The site on this dUTPase, from Bacillota, poses a mixed chemical problem. Its largely helical surface sets glycines, which leave the backbone exposed, among aromatic, aliphatic and charged side chains, so a binder must pack closely while accommodating polar groups. The binder here is a 93-residue minibinder. All structures and binding effects below are computed predictions, and however plausible, none has been measured.

Target sequence: MTINLNDLFAKQRELDAHIQANHHLTYASTREKRLLALLVELGEFANETRAFKFWSLKSPSPIEKILDEYADGMHFFLSLGIDIGSEKHIYQMEMPPLDLTNQVLQVYHLIDVMGQSLTVATFEAAFASFLNIPLLLGRGPDDVIGAYYQKLGVNYKRQQEKY

Starting binder sequence: GEDEGGELSEETQEEIEELEEMIEEVIDGIEAVSQALAKTYRAKGKLKREGDSPENKKAIAKLEELQEILFSIYDVLLSILRALSREKAELQQ

Predicted starting complex, target first:
């Protein structure tokens, strides 16, 4: 399945510029904080799926809630991609050979590799793996894009509340 | 005392507050358009999961026409946001 992220990268660049102007920030000055935030958001996603909670009989959160946390991770991935100059905006979403728990562990591993050596290649490997997660939830490119736009408006509103 | 020594400062503060109110309304508009876009993508995803019928293809095409309009509105709102933000920044120099 092909996902075209051209519009998302453009919208994220605009949001990042808005935030950076409001707080007098740069990509360089926030890079490590954005990496940490990405790790946190992946954990929040995992919490909503409840995939790792072997001790509980509770069902996962509704899919819209799960995708909401996924979209937070998407925003930070897109921001990091712009920061390091990744020009790959069209990806292939492929069903991973892993279950959800192990796919999330694989994404954490690739984010750690990226954090140790932040390059276009390490970013694109981590991002491609992250983009495969929704297929394990029965969701495709339009669902990912929709979740991004759902969160994009919220992110603009959050900037107003902090003036 | 009592002073009114800040009258120019108060007028400038009132102008900044007016710009902030306009910025808030424009951002509300950006959020509304983003929510509408999100709903169109959610609907497209659902239609694609239901199958590749002629009716679903026609519905998807209509959603894509709506998306073009929503993207145009988004771009205009963002342009207004940038203009208001520049004007506010100039008053704060």
């Amino acid at each position: 399945m092909t996902i075209n992220l051209n519009d998302l990268f453009a919208k994220q660049r605009e949001l990042d510029a808005h935030i950076q102007a409001n707080h007098h920030l740069t990509y360089a000055s926030t890079r490590e904080k954005r990496l940490l935030a990405l790790l946190v958001e992946l954990g929040e996603f995992a919490n909503e799926t409840r995939a790792f909670k072997f001790w509980s009989l509770k069902s996962p959160s509704p899919i819209e809630k799960i995708l909401d946390e996924y979209a937070d991770g998407m925003h930070f991935f897109l921001s990091l991609g712009i920061d390091i100059g990744s020009e790959k905006h069209i990806y292939q979403m492929e069903m991973p050979p892993l279950d959800l728990t192990n796919q999330v562990l694989q994404v954490y591993h690739l984010i750690d590799v990226m954090g140790q050596s932040l390059t276009v290649a390490t970013f694109e490997a981590a991002f491609a793996s992250f983009l495969n997660i929704p297929l394990l939830l029965g969701r495709g490119p339009d669902d990912v894009i929709g979740a991004y736009y759902q969160k994009l408006g919220v992110n603009y509103k959050r900037q107003q509340e902090k003036y | 005392g009592e002073d009114e020594g800040g009258e120019l400062s108060e007028e400038t503060q009132e102008e900044i507050e007016e710009l902030e109110e306009m910025i808030e309304e424009v951002i509300d508009g950006i959020e509304a358009v983003s929510q509408a876009l999100a709903k169109t993508y959610r609907a497209k995803g659902k239609l694609k999961r239901e199958g590749d019928s002629p009716e679903n293809k026609k519905a998807i095409a209509k959603l894509e026409e709506l998306q073009e309009i929503l993207f145009s509105i988004y771009d205009v709102l963002l342009s207004i946001l940038r203009a208001l933000s520049r004007e506010k920044a100039e008053l704060q120099q």

The binder's first helix runs along the target from Asp142 to Gln160, while its second reaches target Lys11, Glu14 and His18. Each trial makes substitutions in the parent, the best design so far, and is compared with it.

The first trial, E24T, replaces a first-helix glutamate that only grazes target Gln160. Predicted affinity is essentially unchanged. Thr24 hydrogen bonds to Gln160, and binder Ser34 to the backbone of target Tyr149, but these bonds apparently add little, and the starting design remains the parent.

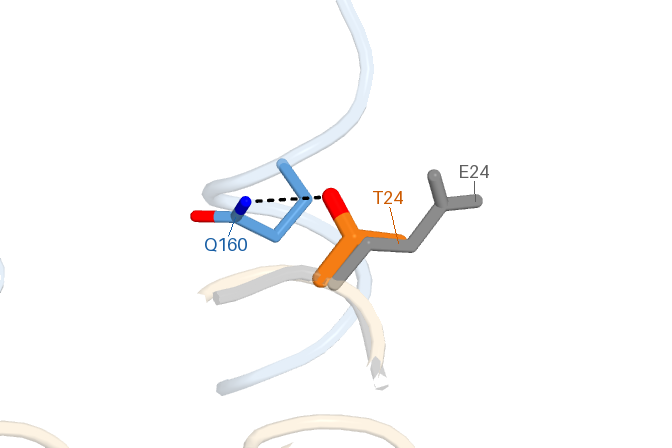
E24T beside target Gln160, with the old side chain gray, the new one orange and target residues blue. The close-ups each come from a single predicted structure, whose polar contacts are dashed; a bond that most other predictions lack is treated as absent in the text.

Y41R and R49K are tried together in the first helix. Binder Tyr41 lies against target Asp142, Ile145, Gly146 and Tyr149, while Arg49 forms a salt bridge with target Asp143 and rests against the like-charged Arg139. Predicted affinity falls sharply, and the pair is discarded. The variant cannot be placed reliably on the target. Losing the broad aromatic face is a plausible cause, but the lysine may also contribute.

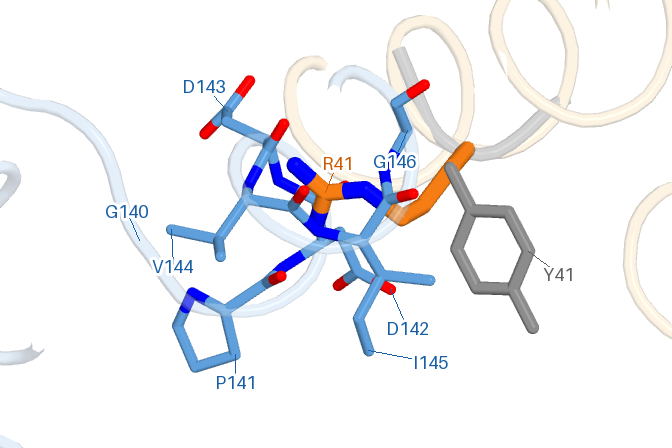
Y41R, laid onto the earlier design's pose, near target Asp142, Ile145 and Gly146.

The next trial combines I30K, at a first-helix isoleucine touching target Tyr156, with R49F, at the arginine paired with target Asp143. The variant scores far below the parent and is dropped. Its binding mode is again uncertain. Placing a charge at a nonpolar contact and removing a salt bridge could each be costly.

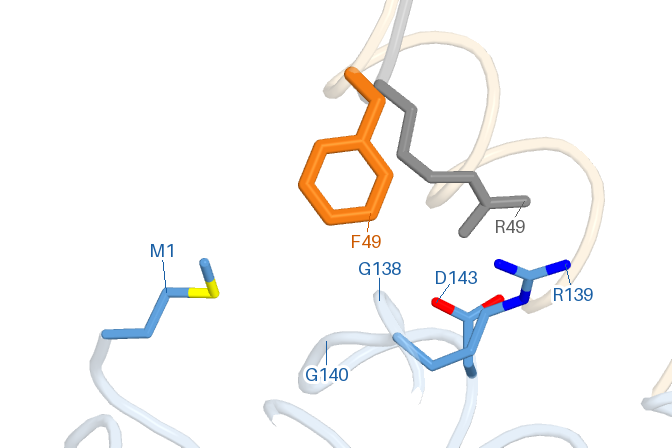
R49F, laid onto the earlier design's pose, near target Arg139 and Asp143.

E20Y changes a first-helix residue with no persistent target contact. The predicted effect is neutral, so the parent stands. Tyr20 hydrogen bonds to the backbone of target Gln160 and meets target Tyr163, a loop residue that may be too peripheral to matter much.

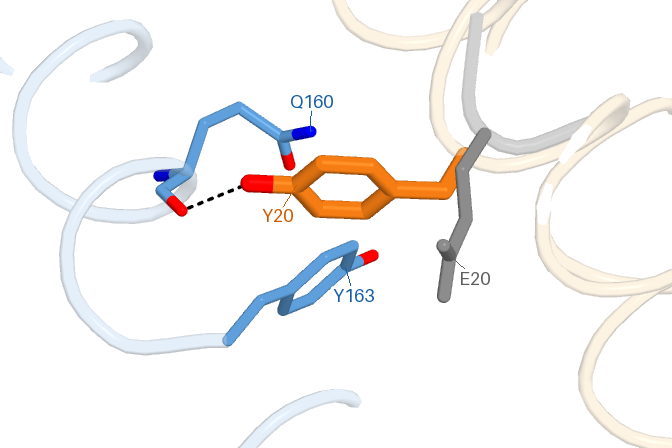
E20Y with target Gln160 and Tyr163.

S34T adds a methyl group to a first-helix serine that lightly brushes target Tyr149, Gln150, Leu152 and Gly153. Predicted affinity rises, and this variant becomes the parent. Thr34 packs against Leu152 and Gly153 and hydrogen bonds to the Gly153 backbone. Threonine probably fills the shallow space over the glycine while keeping a hydroxyl for the exposed backbone. At target Lys11, a contact with binder Phe71 appears and a salt bridge with binder Asp75 is lost.

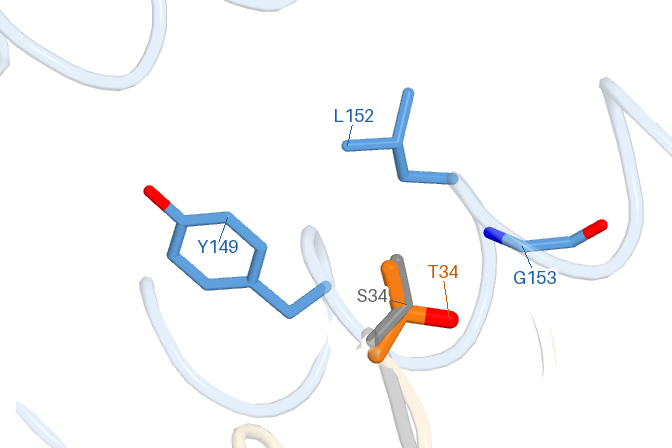
S34T with target Tyr149, Leu152 and Gly153.

I27L and A38S follow, both in the first helix. Binder Ile27 contacts target Tyr156, Lys157 and Gln160, and Ala38 sits against target Gly146, Tyr149 and Gln150. The pair scores level with the parent and is not kept. Leu27 retains the same partners, while Ser38 hydrogen bonds to Gln150 and the Gly146 backbone. Binder Glu31 gains a salt bridge with Lys157, but binder Ile30 and Thr34 lose some packing, so gains and losses may cancel.

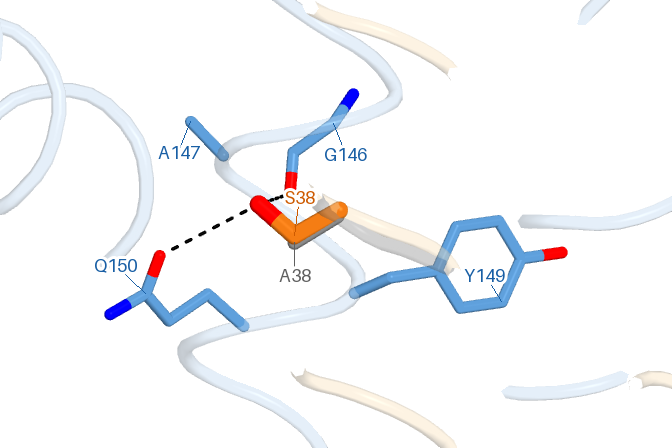
A38S with target Gly146, Tyr149 and Gln150.

T34V removes the hydroxyl bonded to target Gly153, and Y41W, in the same trial, enlarges the ring lying over target Ile145 and Gly146. Predicted affinity decreases, and neither is retained. Val34 touches target Tyr149 and Leu152 but loses Gly153. Trp41 keeps the tyrosine's partners, yet binder Lys44 loses its salt bridge with target Asp142. Either the missing hydroxyl or the bulkier ring could be responsible.

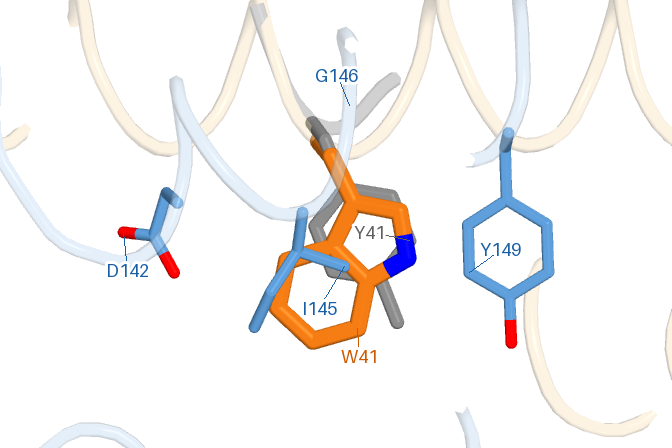
Y41W with target Asp142, Ile145, Gly146 and Tyr149.

E31Q neutralizes a first-helix glutamate resting on target Gly153. Predicted affinity holds steady, as does the parent. Gln31 makes the same contact, suggesting that the charge is dispensable, although binder Gln35 loses its hydrogen bonds to target Gln150.

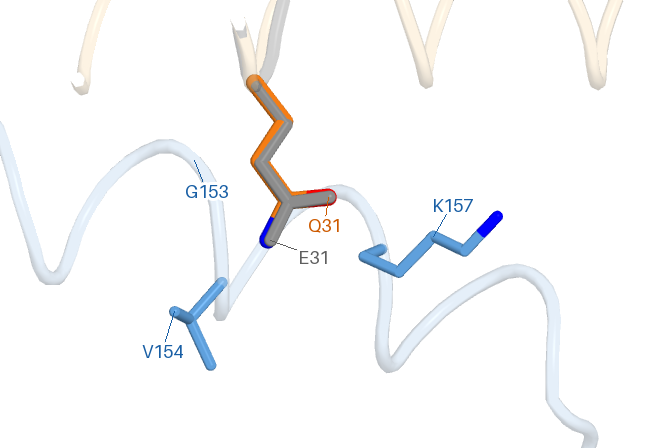
E31Q with target Gly153, Val154 and Lys157.

Q35K replaces that glutamine, which in the parent bonds to both the side chain and backbone of target Gln150. The change is expected neither to help nor to hurt, and is set aside. Lys35 scarcely reaches Gln150, so those bonds seem to contribute little, perhaps because water can replace them.

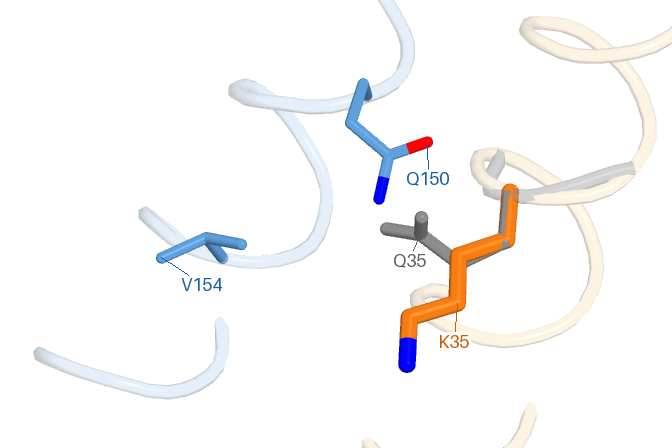
Q35K with target Gln150 and Val154.

K48R alters a first-helix lysine salt-bridged to target Asp142, and the accompanying L78I alters a second-helix leucine touching target Glu14. Together they score about the same as the parent, which stays. Arg48 preserves the salt bridge and Ile78 contacts target Tyr156 instead, consistent with both positions tolerating similar side chains.

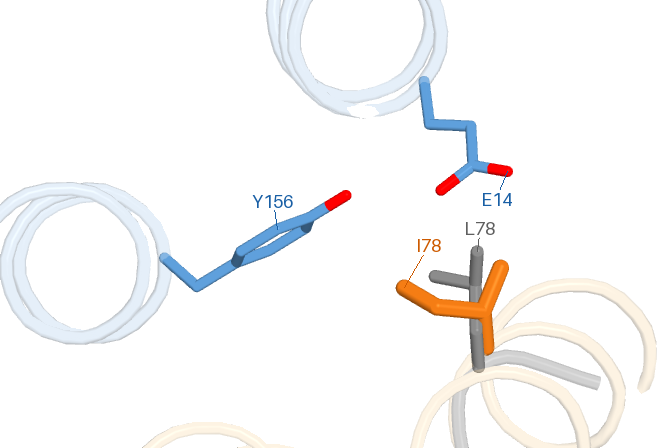
L78I with target Glu14 and Tyr156.

R42K shortens a first-helix arginine that hydrogen bonds to target Gln150. There is no clear shift in predicted affinity, and the parent is unchanged. Lys42 forms a salt bridge with target Glu64 instead, apparently trading one polar interaction for another of similar worth.

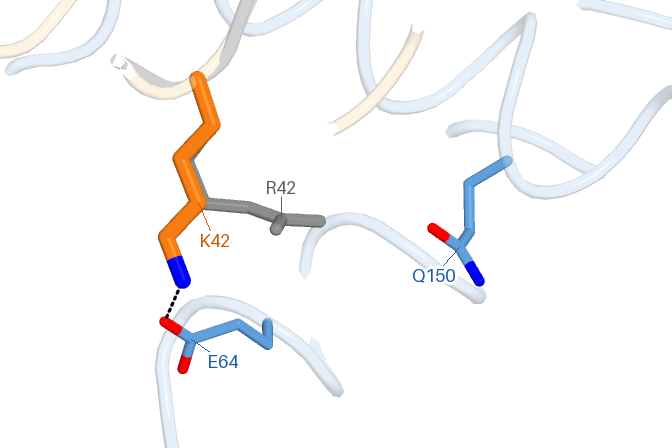
R42K with target Glu64 and Gln150.

In the second helix, F71Y adds a hydroxyl to a ring that contacts target Lys11 and Tyr149. The predicted effect is negligible, and the substitution is not adopted. Tyr71 keeps both contacts and hydrogen bonds to Tyr149, a gain possibly offset by the cost of stripping water from the hydroxyl.

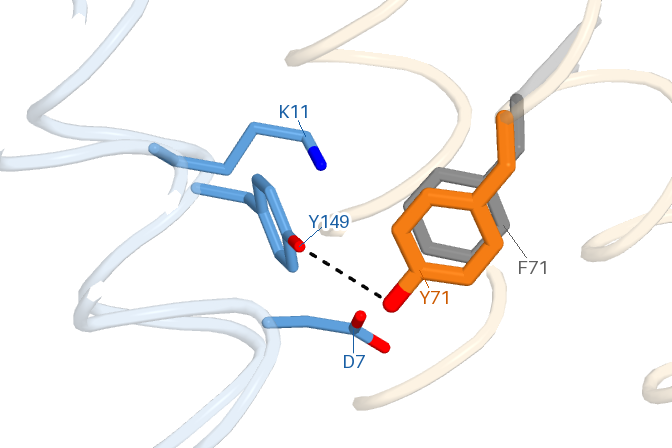
F71Y with target Asp7, Lys11 and Tyr149.

F71Q exchanges the same ring, packed against target Lys11 and Tyr149, for an amide. This variant also scores on a par with the parent and is left behind. Gln71 hydrogen bonds to both residues, which suggests that polar bonding can stand in for aromatic packing here.

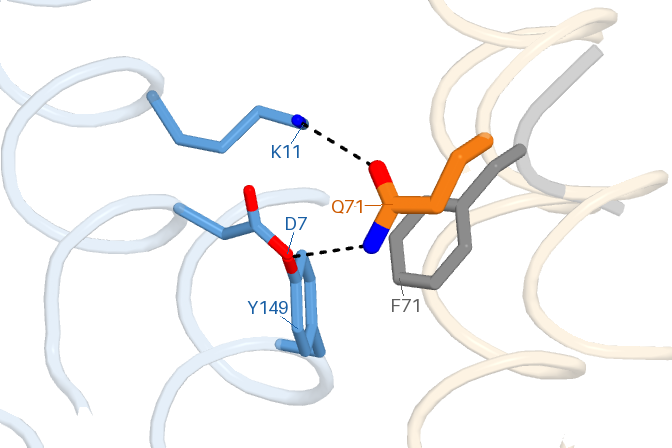
F71Q with target Asp7, Lys11 and Tyr149.

T34Y puts an aromatic ring in place of the threonine that touches target Leu152 and bonds to the Gly153 backbone. The predicted effect is strongly negative, so Thr34 stays. Tyr34 reaches target Lys11, Tyr149, Leu152 and Gly153, but the backbone bond disappears. Binder Phe71, Tyr74 and Leu78 lose their packing against target Lys11, Leu152 and Glu14, respectively. The ring is probably too large for this space and disturbs the seating of the second helix.

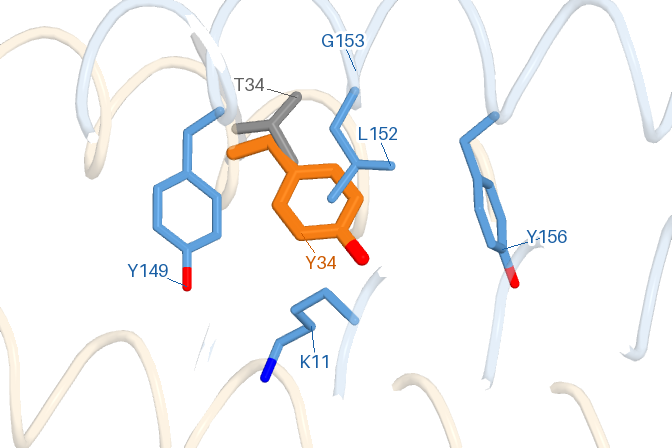
T34Y with target Lys11, Tyr149, Leu152 and Gly153.

I27V trims the isoleucine beside target Tyr156, Lys157 and Gln160, while R42F replaces the arginine bonded to target Gln150. Predicted affinity increases, and both pass into the new parent. Val27 keeps the same partners, and Phe42 lies across target Asp143, Gly146 and Ala147. Binder Gln35 loses its bond to the Gln150 side chain, and binder Ala38 its contact with target Tyr149. A flat ring plausibly suits the open surface over glycine and alanine, but neither substitution is tested alone, so the credit belongs to the pair.

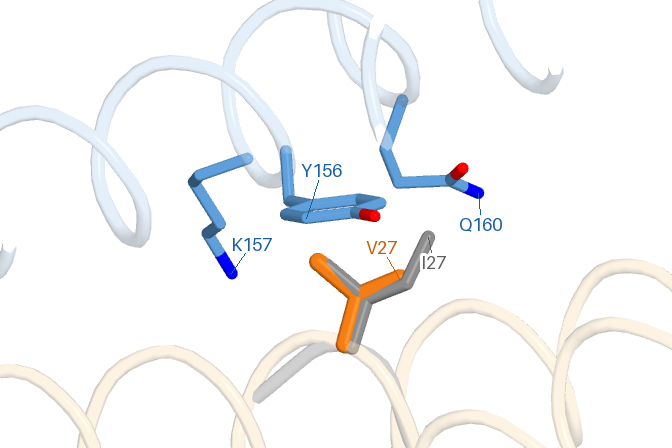
I27V with target Tyr156, Lys157 and Gln160.

R82L changes a second-helix arginine that only skims target Glu14. Predicted affinity stays about the same, and the parent is retained. Leu82 makes only glancing contact with target His18, so this position probably lies too far out to matter.

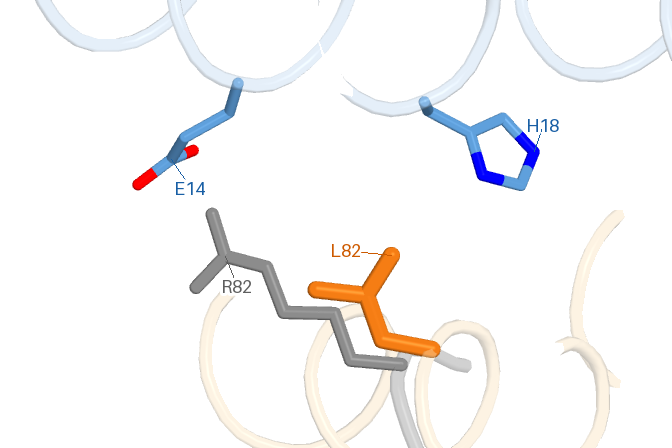
R82L with target Glu14 and His18.

The best design overall carries I27V, S34T and R42F. It scores above the starting design, and its interface is predicted with confidence.

Final binder sequence: GEDEGGELSEETQEEIEELEEMIEEVVDGIEAVTQALAKTYFAKGKLKREGDSPENKKAIAKLEELQEILFSIYDVLLSILRALSREKAELQQ

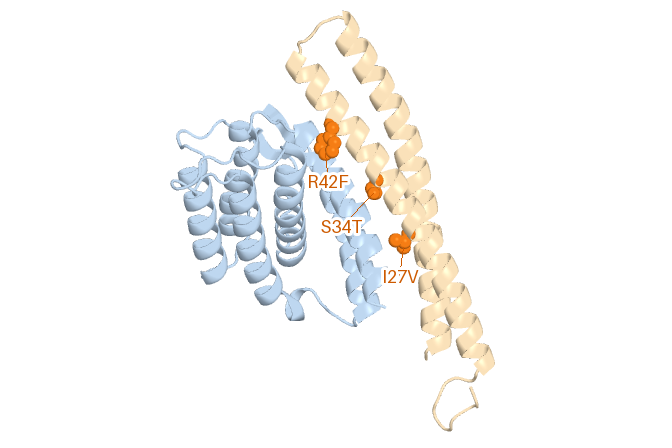
The final complex, with the target pale blue, the binder pale orange and side chains that differ from the start as orange spheres.

The predictions favor a first helix that fits closely over the target's glycines. The clearest preference is for a small, branched, hydroxyl-bearing threonine at binder position 34, facing target Gly153. Around target Gly146, the favored design places a small Ala38 and the aromatic Tyr41 and Phe42, although the support for Phe42 is shared with Val27. Aliphatic binder residues at 27, 30, 78 and 81 cover target Tyr156, and binder Leu37 and Tyr74 meet target Tyr149 and Leu152, respectively. Positive side chains at binder positions 44, 48 and 49 pair with target Asp142 and Asp143, and binder Asp28 pairs with target Lys157. Several of these contacts are never varied, so their importance is inferred from the modelled structure.

The predictions argue against a bulky ring at binder position 34 and, on evidence from paired substitutions only, against removing its hydroxyl or replacing Ile30, Tyr41 or Arg49. Binder positions 20, 24, 31, 35, 71 and 82 tolerate the changes tried, and extra hydrogen bonds at the margins bring no predicted gain.